The target was a protein from a Bacteroidota bacterium containing a peptidase S24/S26A/S26B/S26C domain. Its site combined strands and loops, offering a helical, 82-residue minibinder both aromatic side chains and polar groups.

Target sequence: MMANDPGTRLPAGAKPVRMIPVLGQVPAGIPEVKEQDIIDYVALPDAPDNSFALVVQGESMTGSNIQHGDYVIFVPKSDIKPGDVVVALNEFNAAMVKQYMLKDGQPWLISTNPAFPSFQVNGAYRVVGKVVDVVRRIKV

Starting binder: QRYLTERYREVLKMLEENEEEIFEEIKRRGFQAVYREYGKEVLEILKGESKYIQSRALTDLRNLFEILEGRAEREEERRRRQ

This is the structural model for those sequences.
């Protein structure tokens, strides 16, 4: 082990750890998040002020190393570009995590696990956020 | 778990008992039409449960539907290659 300690955290005055609210359901408008929507918190340094988290449910994004039980950290809808991972809602406001892509100039929500289908964005789906980080807790 | 209420277990049982019927309906009528019908049924069974419980169940439903759609696509590919 090197005597040098390169993992020393920034001195006092560095950015505080942020408590990212984990949502149990995504409201129709993200600014409308209420206390009852929050089921947990994840502590993360350097997370955007307006970020939220969801627990991943299912296997459709394993090609991007997003696993069942992971937390995806997302910000409300911003400039979405092809390749971005997004949070979208269906007509029942059920949230999903997909990769946003264009196929022949048309927007698509791609499952990165090839066993799962991809969907053209239409009136049945609404992109509400951009994923900026993925967090996996290792429990001992 | 807080979401595993009696009504939530009823949803899971309904999906398990009807999985093959759902698969055949998806092939015949398409994903969105069938998903909409089962989504309404899920919400009716969970009437009165919290939004968290409802949202979780609708995600379970969508995950099942995606698995079945993927299965249908693979079946169609095999048929076209014969």
């Amino acid at each position: 082990m090197m005597a040098n300690d390169p993992g020393t955290r920034l001195p006092a005055g560095a950015k505080p750890v942020r408590m990212i609210p984990v949502l149990g359901q995504v409201p129709a408008g993200i600014p409308e998040v209420k206390e009852q929507d929050i089921i947990d918190y994840v502590a993360l340094p350097d997370a955007p002020d307006n970020s939220f988290a969801l627990v991943v449910q299912g296997e459709s994004m394993t090609g991007s190393n997003i696993q069942h039980g992971d937390y995806v950290i997302f910000v409300p809808k911003s400039d979405i570009k092809p390749g971005d991972v997004v949070v979208a809602l269906n007509e029942f406001n059920a949230a999903m995590v997909k990769q946003y892509m264009l196929k022949d100039g048309q927007p698509w929500l791609i499952s990165t696990n090839p066993a799962f289908p991809s969907f053209q964005v239409n009136g049945a789906y609404r992109v509400v956020g951009k994923v900026v980080d993925v967090v996996r807790r290792i429990k001992v | 778990q807080r979401y595993l209420t009696e009504r939530y277990r009823e949803v899971l049982k309904m999906l398990e008992e009807n999985e093959e019927e759902i698969f055949e309906e998806i092939k015949r009528r398409g994903f969105q039409a069938v998903y909409r019908e089962y989504g309404k049924e899920v919400l009716e069974i969970l009437k009165g449960e919290s939004k968290y419980i409802q949202s979780r169940a609708l995600t379970d439903l969508r995950n099942l539907f995606e698995i079945l759609e993927g299965r249908a696509e693979r079946e169609e590919e095999r048929r076209r290659r014969q």

Binder helix 2 lay against target Asn90, Glu91, Phe92, Phe119 and Tyr125, while helix 3 ran from target Gln25 past Gln57 to Phe116 and Pro117. All structures and outcomes here were computed, not measured. Replacements were always in the binder, and residues belong to it unless assigned to the target.

The first step, p.Leu58Tyr + p.Arg74Tyr, replaced a leucine resting on target Phe92 and an arginine grazing target Ala115, both in helix 3. Computed binding went down sharply, and the starting design remained the running best. The variant could not be placed reliably, so crowding by the larger Tyr58 was only a possible explanation.

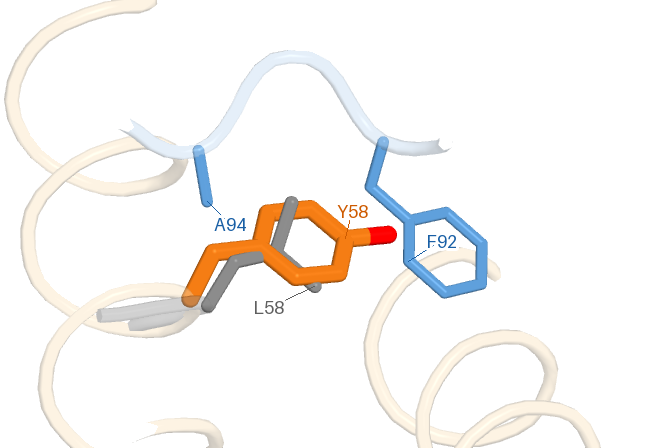
The p.Leu58Tyr variant is laid onto the earlier pose near target Phe92 and Ala94, with the old side chain gray, the new one orange and target residues blue. Throughout, dashed lines are the polar contacts of just the one model drawn; a bond that most other predictions lack is treated as absent in the text.

Next, p.Thr59Met changed a helix 3 threonine that lay against target Gln57. It was predicted to strengthen binding and was kept. Methionine touched the same glutamine, although Asn63 lost its hydrogen bond to that residue's backbone. A larger nonpolar side chain may have filled the space better, but no new contact established this.

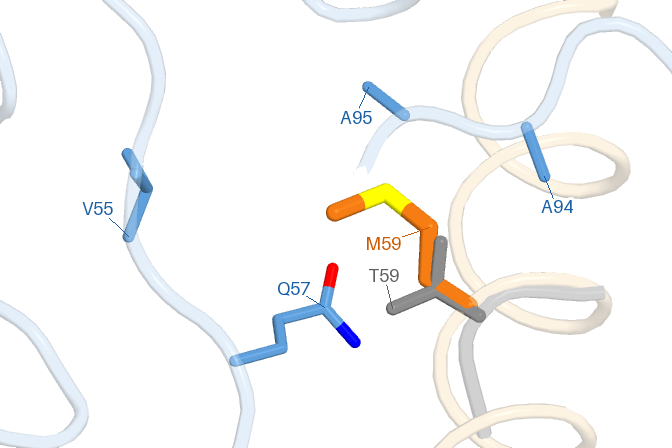
The p.Thr59Met replacement is shown with target Val55, Gln57, Ala94 and Ala95.

The third step was p.Arg9Asp + p.Arg62Gln + p.Ile67Phe. Arg9 in helix 1 had no lasting target contact. In helix 3, Arg62 touched target Met96 and Phe119 and hydrogen-bonded to target Tyr125, while Ile67 met target Phe116. Computed binding went up, and all three were carried forward. Gln62 hydrogen-bonded to target Asn90 while still touching target Met96, Phe67 met target Phe116, and Met59 reached target Ala94. Aromatic packing may have helped, as may removing a positive charge that initially lay near target Lys98, but the effects were not separated.

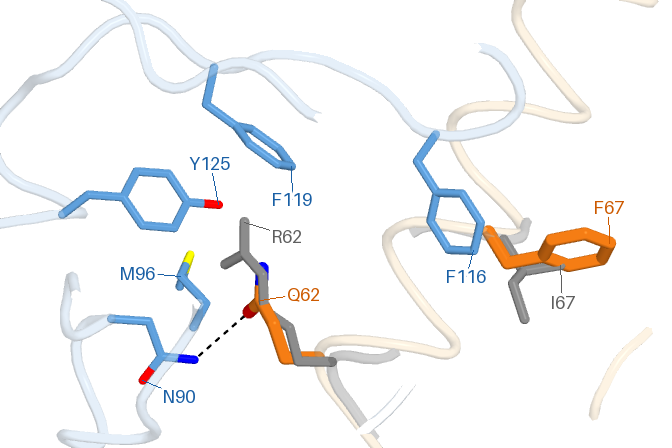
The p.Arg62Gln + p.Ile67Phe replacements appear with target Asn90, Met96, Phe116, Phe119 and Tyr125.

Before p.Tyr35Phe + p.Tyr52Lys + p.Gly70Asn, Tyr35 in helix 2 hydrogen-bonded to target Asn90 and touched target Phe92. Along helix 3, Tyr52 covered target Gly24 and Ile39, and Gly70 skimmed target Ala115 and Pro117. The combination was predicted to weaken binding greatly and was dropped. Phe35 kept the packing without the hydrogen bond, and Lys52 touched only target Ile39. Asn70 bonded to the target Ala115 backbone, but Arg74 lost its own bond there and Phe67 left target Phe116. Any of these losses could have mattered.

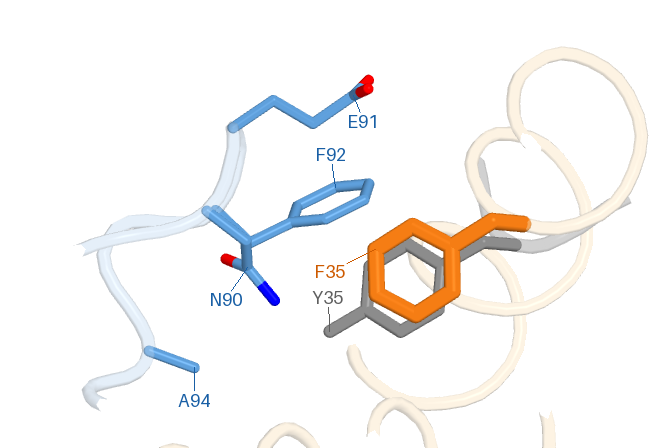
The p.Tyr35Phe replacement is drawn beside target Asn90, Glu91, Phe92 and Ala94.

In helix 3, p.Met59Ile + p.Leu61Ala exchanged a methionine touching target Gln57, Ala94 and Ala95, and a leucine without a steady partner on the target. Computed binding rose, giving a new running best. Ile59 touched target Gln57 and Ala94, and both Arg56 and Asp60 regained hydrogen bonds with that glutamine. The compact isoleucine perhaps let the helix settle better, though Ala61 could also have contributed.

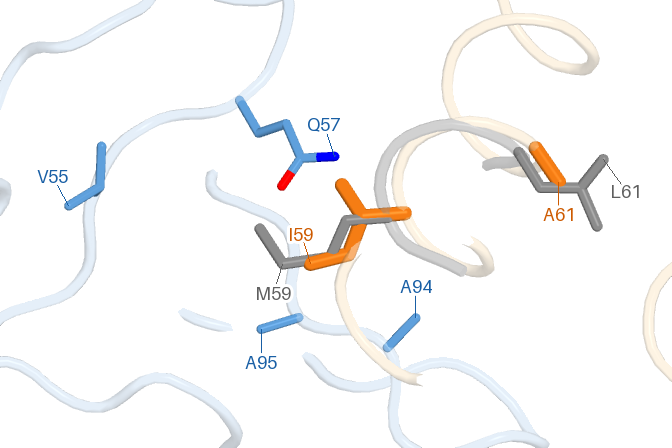
The p.Met59Ile + p.Leu61Ala replacements are shown with target Val55, Gln57, Ala94 and Ala95.

The sixth step, p.Glu49Asp, shortened a loop residue that made no persistent target contact. Computed binding was essentially unchanged, and glutamate stayed. Aspartate kept the charge and likewise found no partner, which probably explained the indifference.

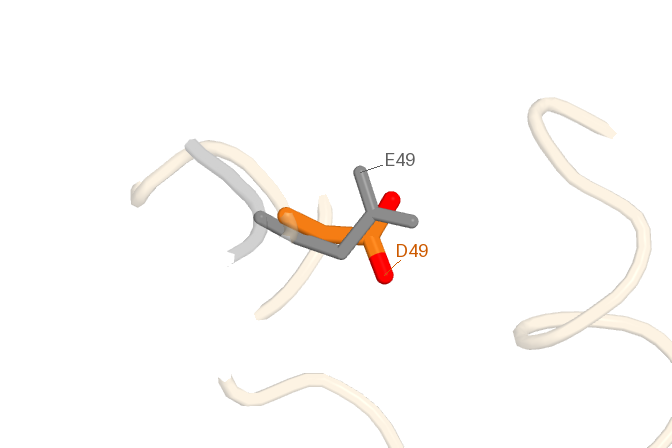
The p.Glu49Asp replacement is shown with no target residue near enough to draw.

With p.Asn63Pro, the change fell on a helix 3 asparagine that was again hydrogen-bonded to the backbone of target Gln57. Computed binding fell steeply, so asparagine was retained. Proline touched target Gln57 and Gly58 without that bond, and the backbone hydrogen bond between Arg56 and target Gln57 also vanished. Since the second step had tolerated losing the Asn63 bond, distortion of the helix by proline seemed the likelier cause.

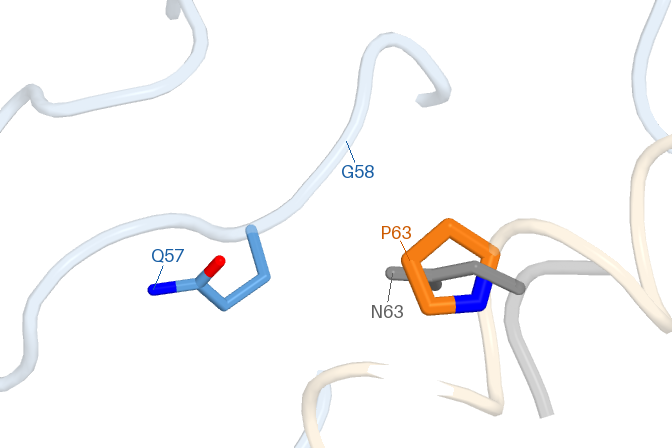
The p.Asn63Pro replacement appears beside target Gln57 and Gly58.

The eighth step combined p.Leu12Met + p.Ile53Val + p.Glu69Gln. Leu12 in helix 1 and Ile53 in helix 3 had no regular target contact, whereas Glu69, further along helix 3, rested on target Pro117. The set was predicted to strengthen binding and joined the running best. Gln69 kept the proline contact, the other two gained none, and Arg56 and Asp60 each lost a hydrogen bond with target Gln57. The contacts did not explain the gain.

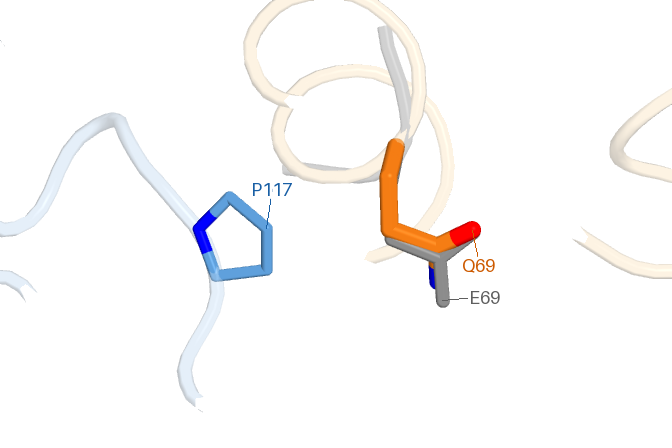
The p.Glu69Gln replacement is drawn with target Pro117.

Then p.Leu58Pro + p.Ile59Phe altered neighbours in helix 3, the first against target Phe92 and the second against target Gln57 and Ala94. A large drop in computed binding followed, and neither was kept. Pro58 still met target Phe92 and Phe59 touched target Gln57 and Ala95, but Asn63 lost its hydrogen bond. Helix strain from proline, the bulk of phenylalanine, or both could have been responsible.

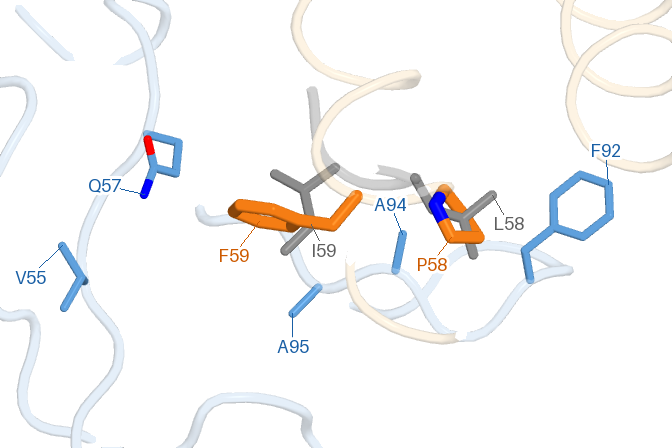
The p.Leu58Pro + p.Ile59Phe replacements appear with target Val55, Gln57, Phe92, Ala94 and Ala95.

The tenth step, p.Arg56His, replaced a helix 3 arginine that touched and hydrogen-bonded to target Gln57. Computed binding held level, leaving the running best in place. Histidine preserved both interactions and added a backbone hydrogen bond, and Asp60 bonded to the same glutamine again. Extra bonds here apparently brought little, perhaps because they displaced bonds to water.

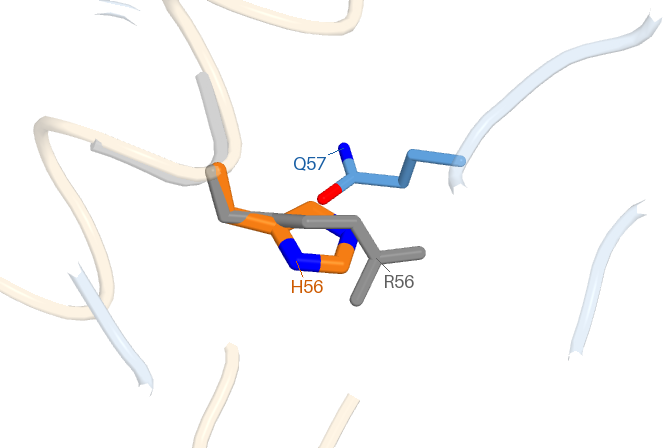
The p.Arg56His replacement is shown beside target Gln57.

In p.Leu43Phe + p.Leu58Met + p.Glu66Arg, the two leucines, from helices 2 and 3, had shared target Phe92. Glu66 in helix 3 had formed a salt bridge with target Lys98 and touched target Pro117 and Phe119. The trio was predicted to weaken binding severely and was discarded. No dependable arrangement of the complex emerged. Reversing the charge beside a lysine was a plausible cause, though disturbed packing around target Phe92 could not be excluded.

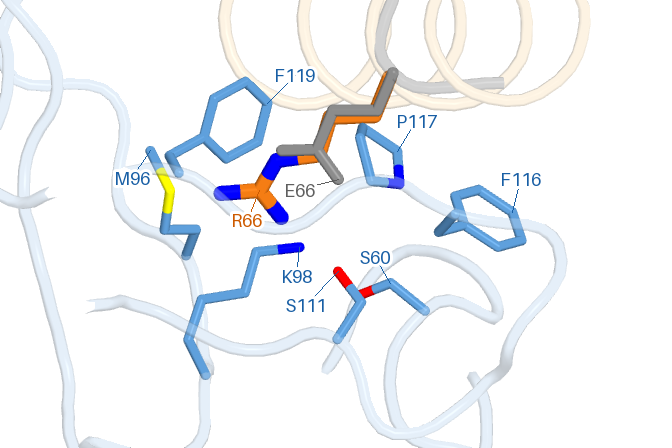
The p.Glu66Arg replacement is overlaid on the earlier pose, with target residues including Met96, Lys98, Phe116, Pro117 and Phe119.

The twelfth step was p.Gln32Arg + p.Leu58Lys. Gln32 in helix 2 touched target Ala124 and hydrogen-bonded to target Tyr125, while Leu58 leaned on target Phe92. Computed binding went down, and the pair was set aside. Arg32 turned to a salt bridge with target Glu91, against which Arg36 no longer packed. Lys58 touched target Phe92 and bonded to its backbone. These polar gains may not have repaid the lost contacts or the cost of a charge in a nonpolar patch.

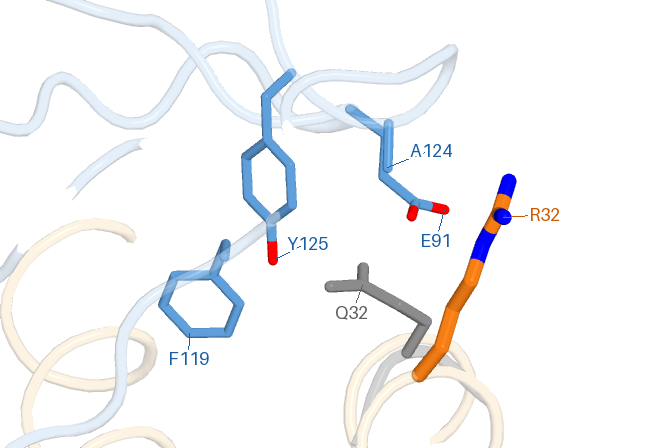
The p.Gln32Arg replacement appears with target Glu91, Phe119, Ala124 and Tyr125.

Along helix 3, p.Ser55Leu + p.Asn63Gln + p.Gln69Tyr changed residues that met target Gln25, the target Gln57 backbone and target Pro117, respectively. Together they were predicted to weaken binding and were not adopted. Leu55 kept its partner and Tyr69 added target Phe119, but Gln63 only brushed the target and Tyr52 left target Ile39. Glutamine may have been too long for the backbone bond, though its effect was not isolated.

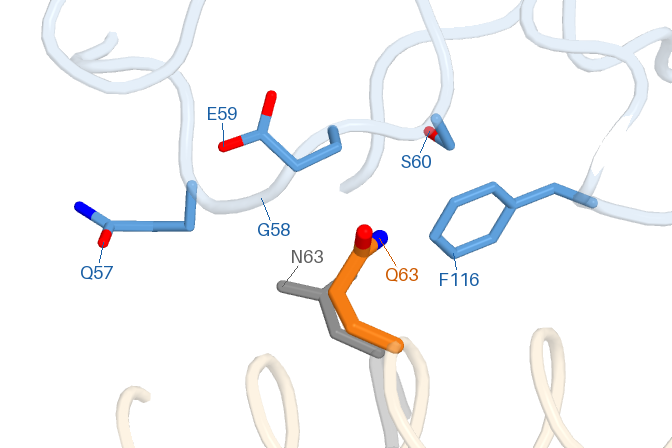
The p.Asn63Gln replacement is drawn with target Gln57, Gly58, Glu59, Ser60 and Phe116.

The fourteenth step made p.Arg74Tyr alone, at an arginine now hydrogen-bonded to the backbone of target Ala115. Computed binding scarcely moved, and arginine stayed. Tyrosine made no lasting contact, so the bond appeared dispensable. This pointed to p.Leu58Tyr as the liability in the first step, although the surrounding sequence had since changed.

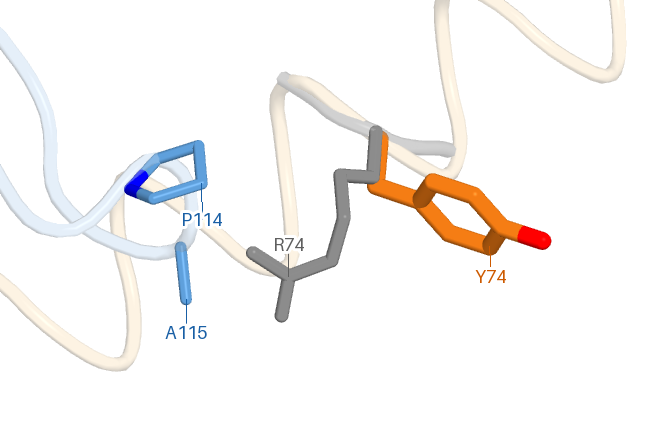
The p.Arg74Tyr replacement is shown near target Pro114 and Ala115.

Of the residues changed by p.Arg2Lys + p.Arg28Lys + p.Val42Ile, loop residue Arg2 touched target Ile39, while Arg28 in helix 1 and Val42 in helix 2 had no stable target contacts. Predicted binding was about the same, and none was retained. Lys2 still reached target Ile39 and the others gained no partner, consistent with the conservative chemistry.

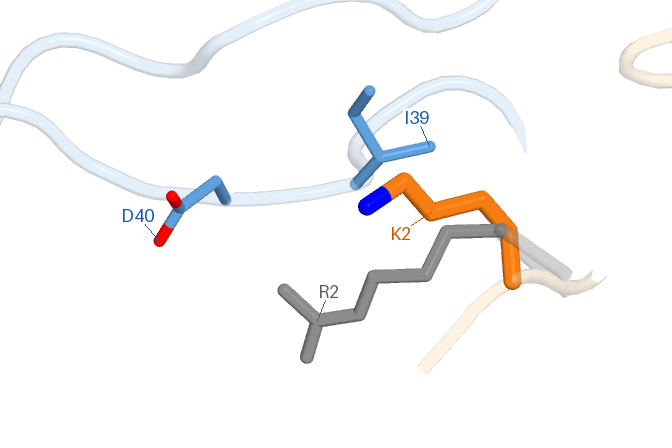
The p.Arg2Lys replacement appears beside target Ile39 and Asp40.

Next came p.Phe31Val + p.Gly70Phe + p.Glu73Trp. Phe31 in helix 2 lay against target Phe119. In helix 3, Gly70 lightly touched target Ala115 and Pro117, and Glu73 grazed that proline. Computed binding went far down, and the running best stood. Phe70 contacted target Ala115, Phe116 and Pro117, but Val31 and Trp73 held no partner, Phe67 left target Phe116, and Gln32 and Arg74 lost hydrogen bonds. As in the fourth step, a side chain at position 70 may have displaced Phe67, while losing the Phe31 ring offered another explanation.

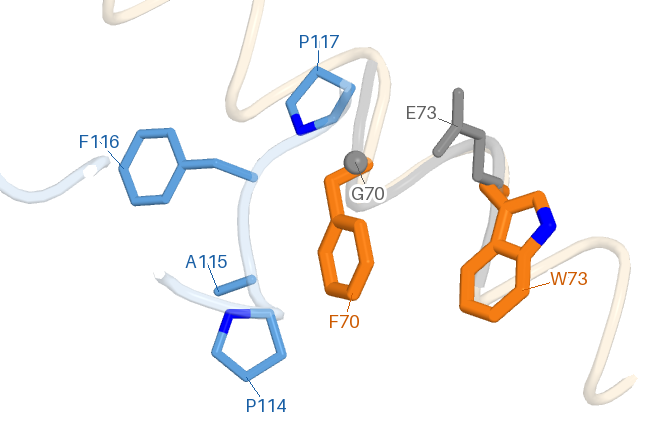
The p.Gly70Phe + p.Glu73Trp replacements are shown with target Pro114, Ala115, Phe116 and Pro117.

The seventeenth step, p.Leu43Ile, altered a helix 2 contact with target Phe92. No appreciable change in binding was predicted, and leucine remained. Isoleucine met the same ring, suggesting that a similarly sized nonpolar side chain sufficed.

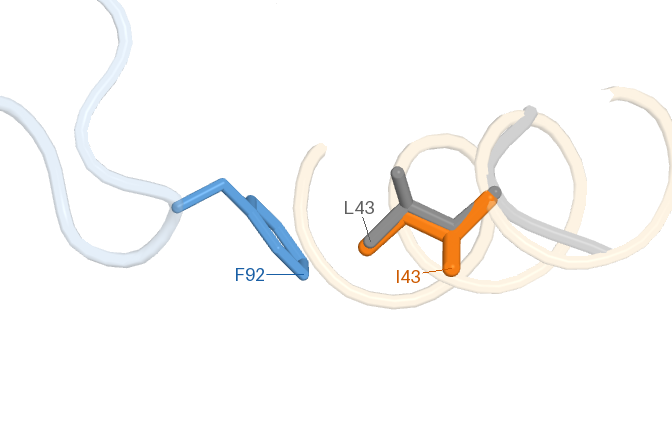
The p.Leu43Ile replacement is drawn against target Phe92.

The overall best design came from the eighth step and was predicted to bind far more strongly than the start. It carried p.Arg9Asp + p.Leu12Met + p.Ile53Val + p.Thr59Ile + p.Leu61Ala + p.Arg62Gln + p.Ile67Phe + p.Glu69Gln, and its interface was modelled with confidence.

Final binder: QRYLTERYDEVMKMLEENEEEIFEEIKRRGFQAVYREYGKEVLEILKGESKYVQSRALIDAQNLFEFLQGRAEREEERRRRQ

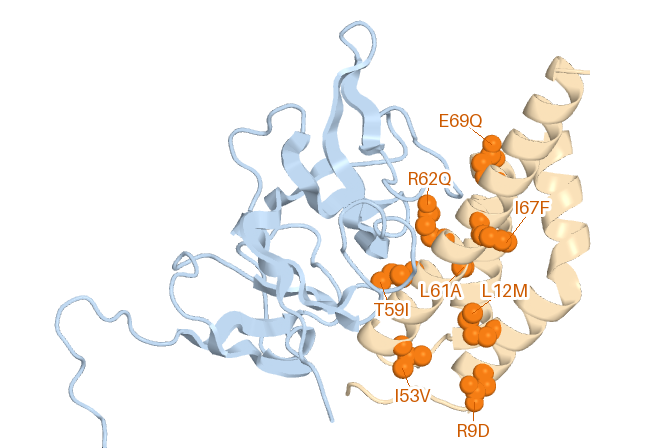
The whole final complex shows the target in pale blue and the binder in pale orange, with side chains that differ from the start as orange spheres.

The predictions favored a nonpolar residue, methionine or isoleucine, at binder position 59 beside target Gln57 and Ala94. Around target Phe92, they favored Leu58 and either leucine or isoleucine at position 43. The best design also set Phe31, Tyr52 and Phe67 against target Phe119, Ile39 and Phe116, respectively. Its polar links joined Tyr35 and a neutral Gln62 to target Asn90, Gln32 to target Tyr125, Asn63 to the target Gln57 backbone, and an acidic Glu66 to target Lys98. Most of these preferences rested on combined replacements and so remained inferences. With the same caution, the predictions argued against proline within helix 3, bulk or charge at position 58, a positive charge at 66, and enlarging Gly70.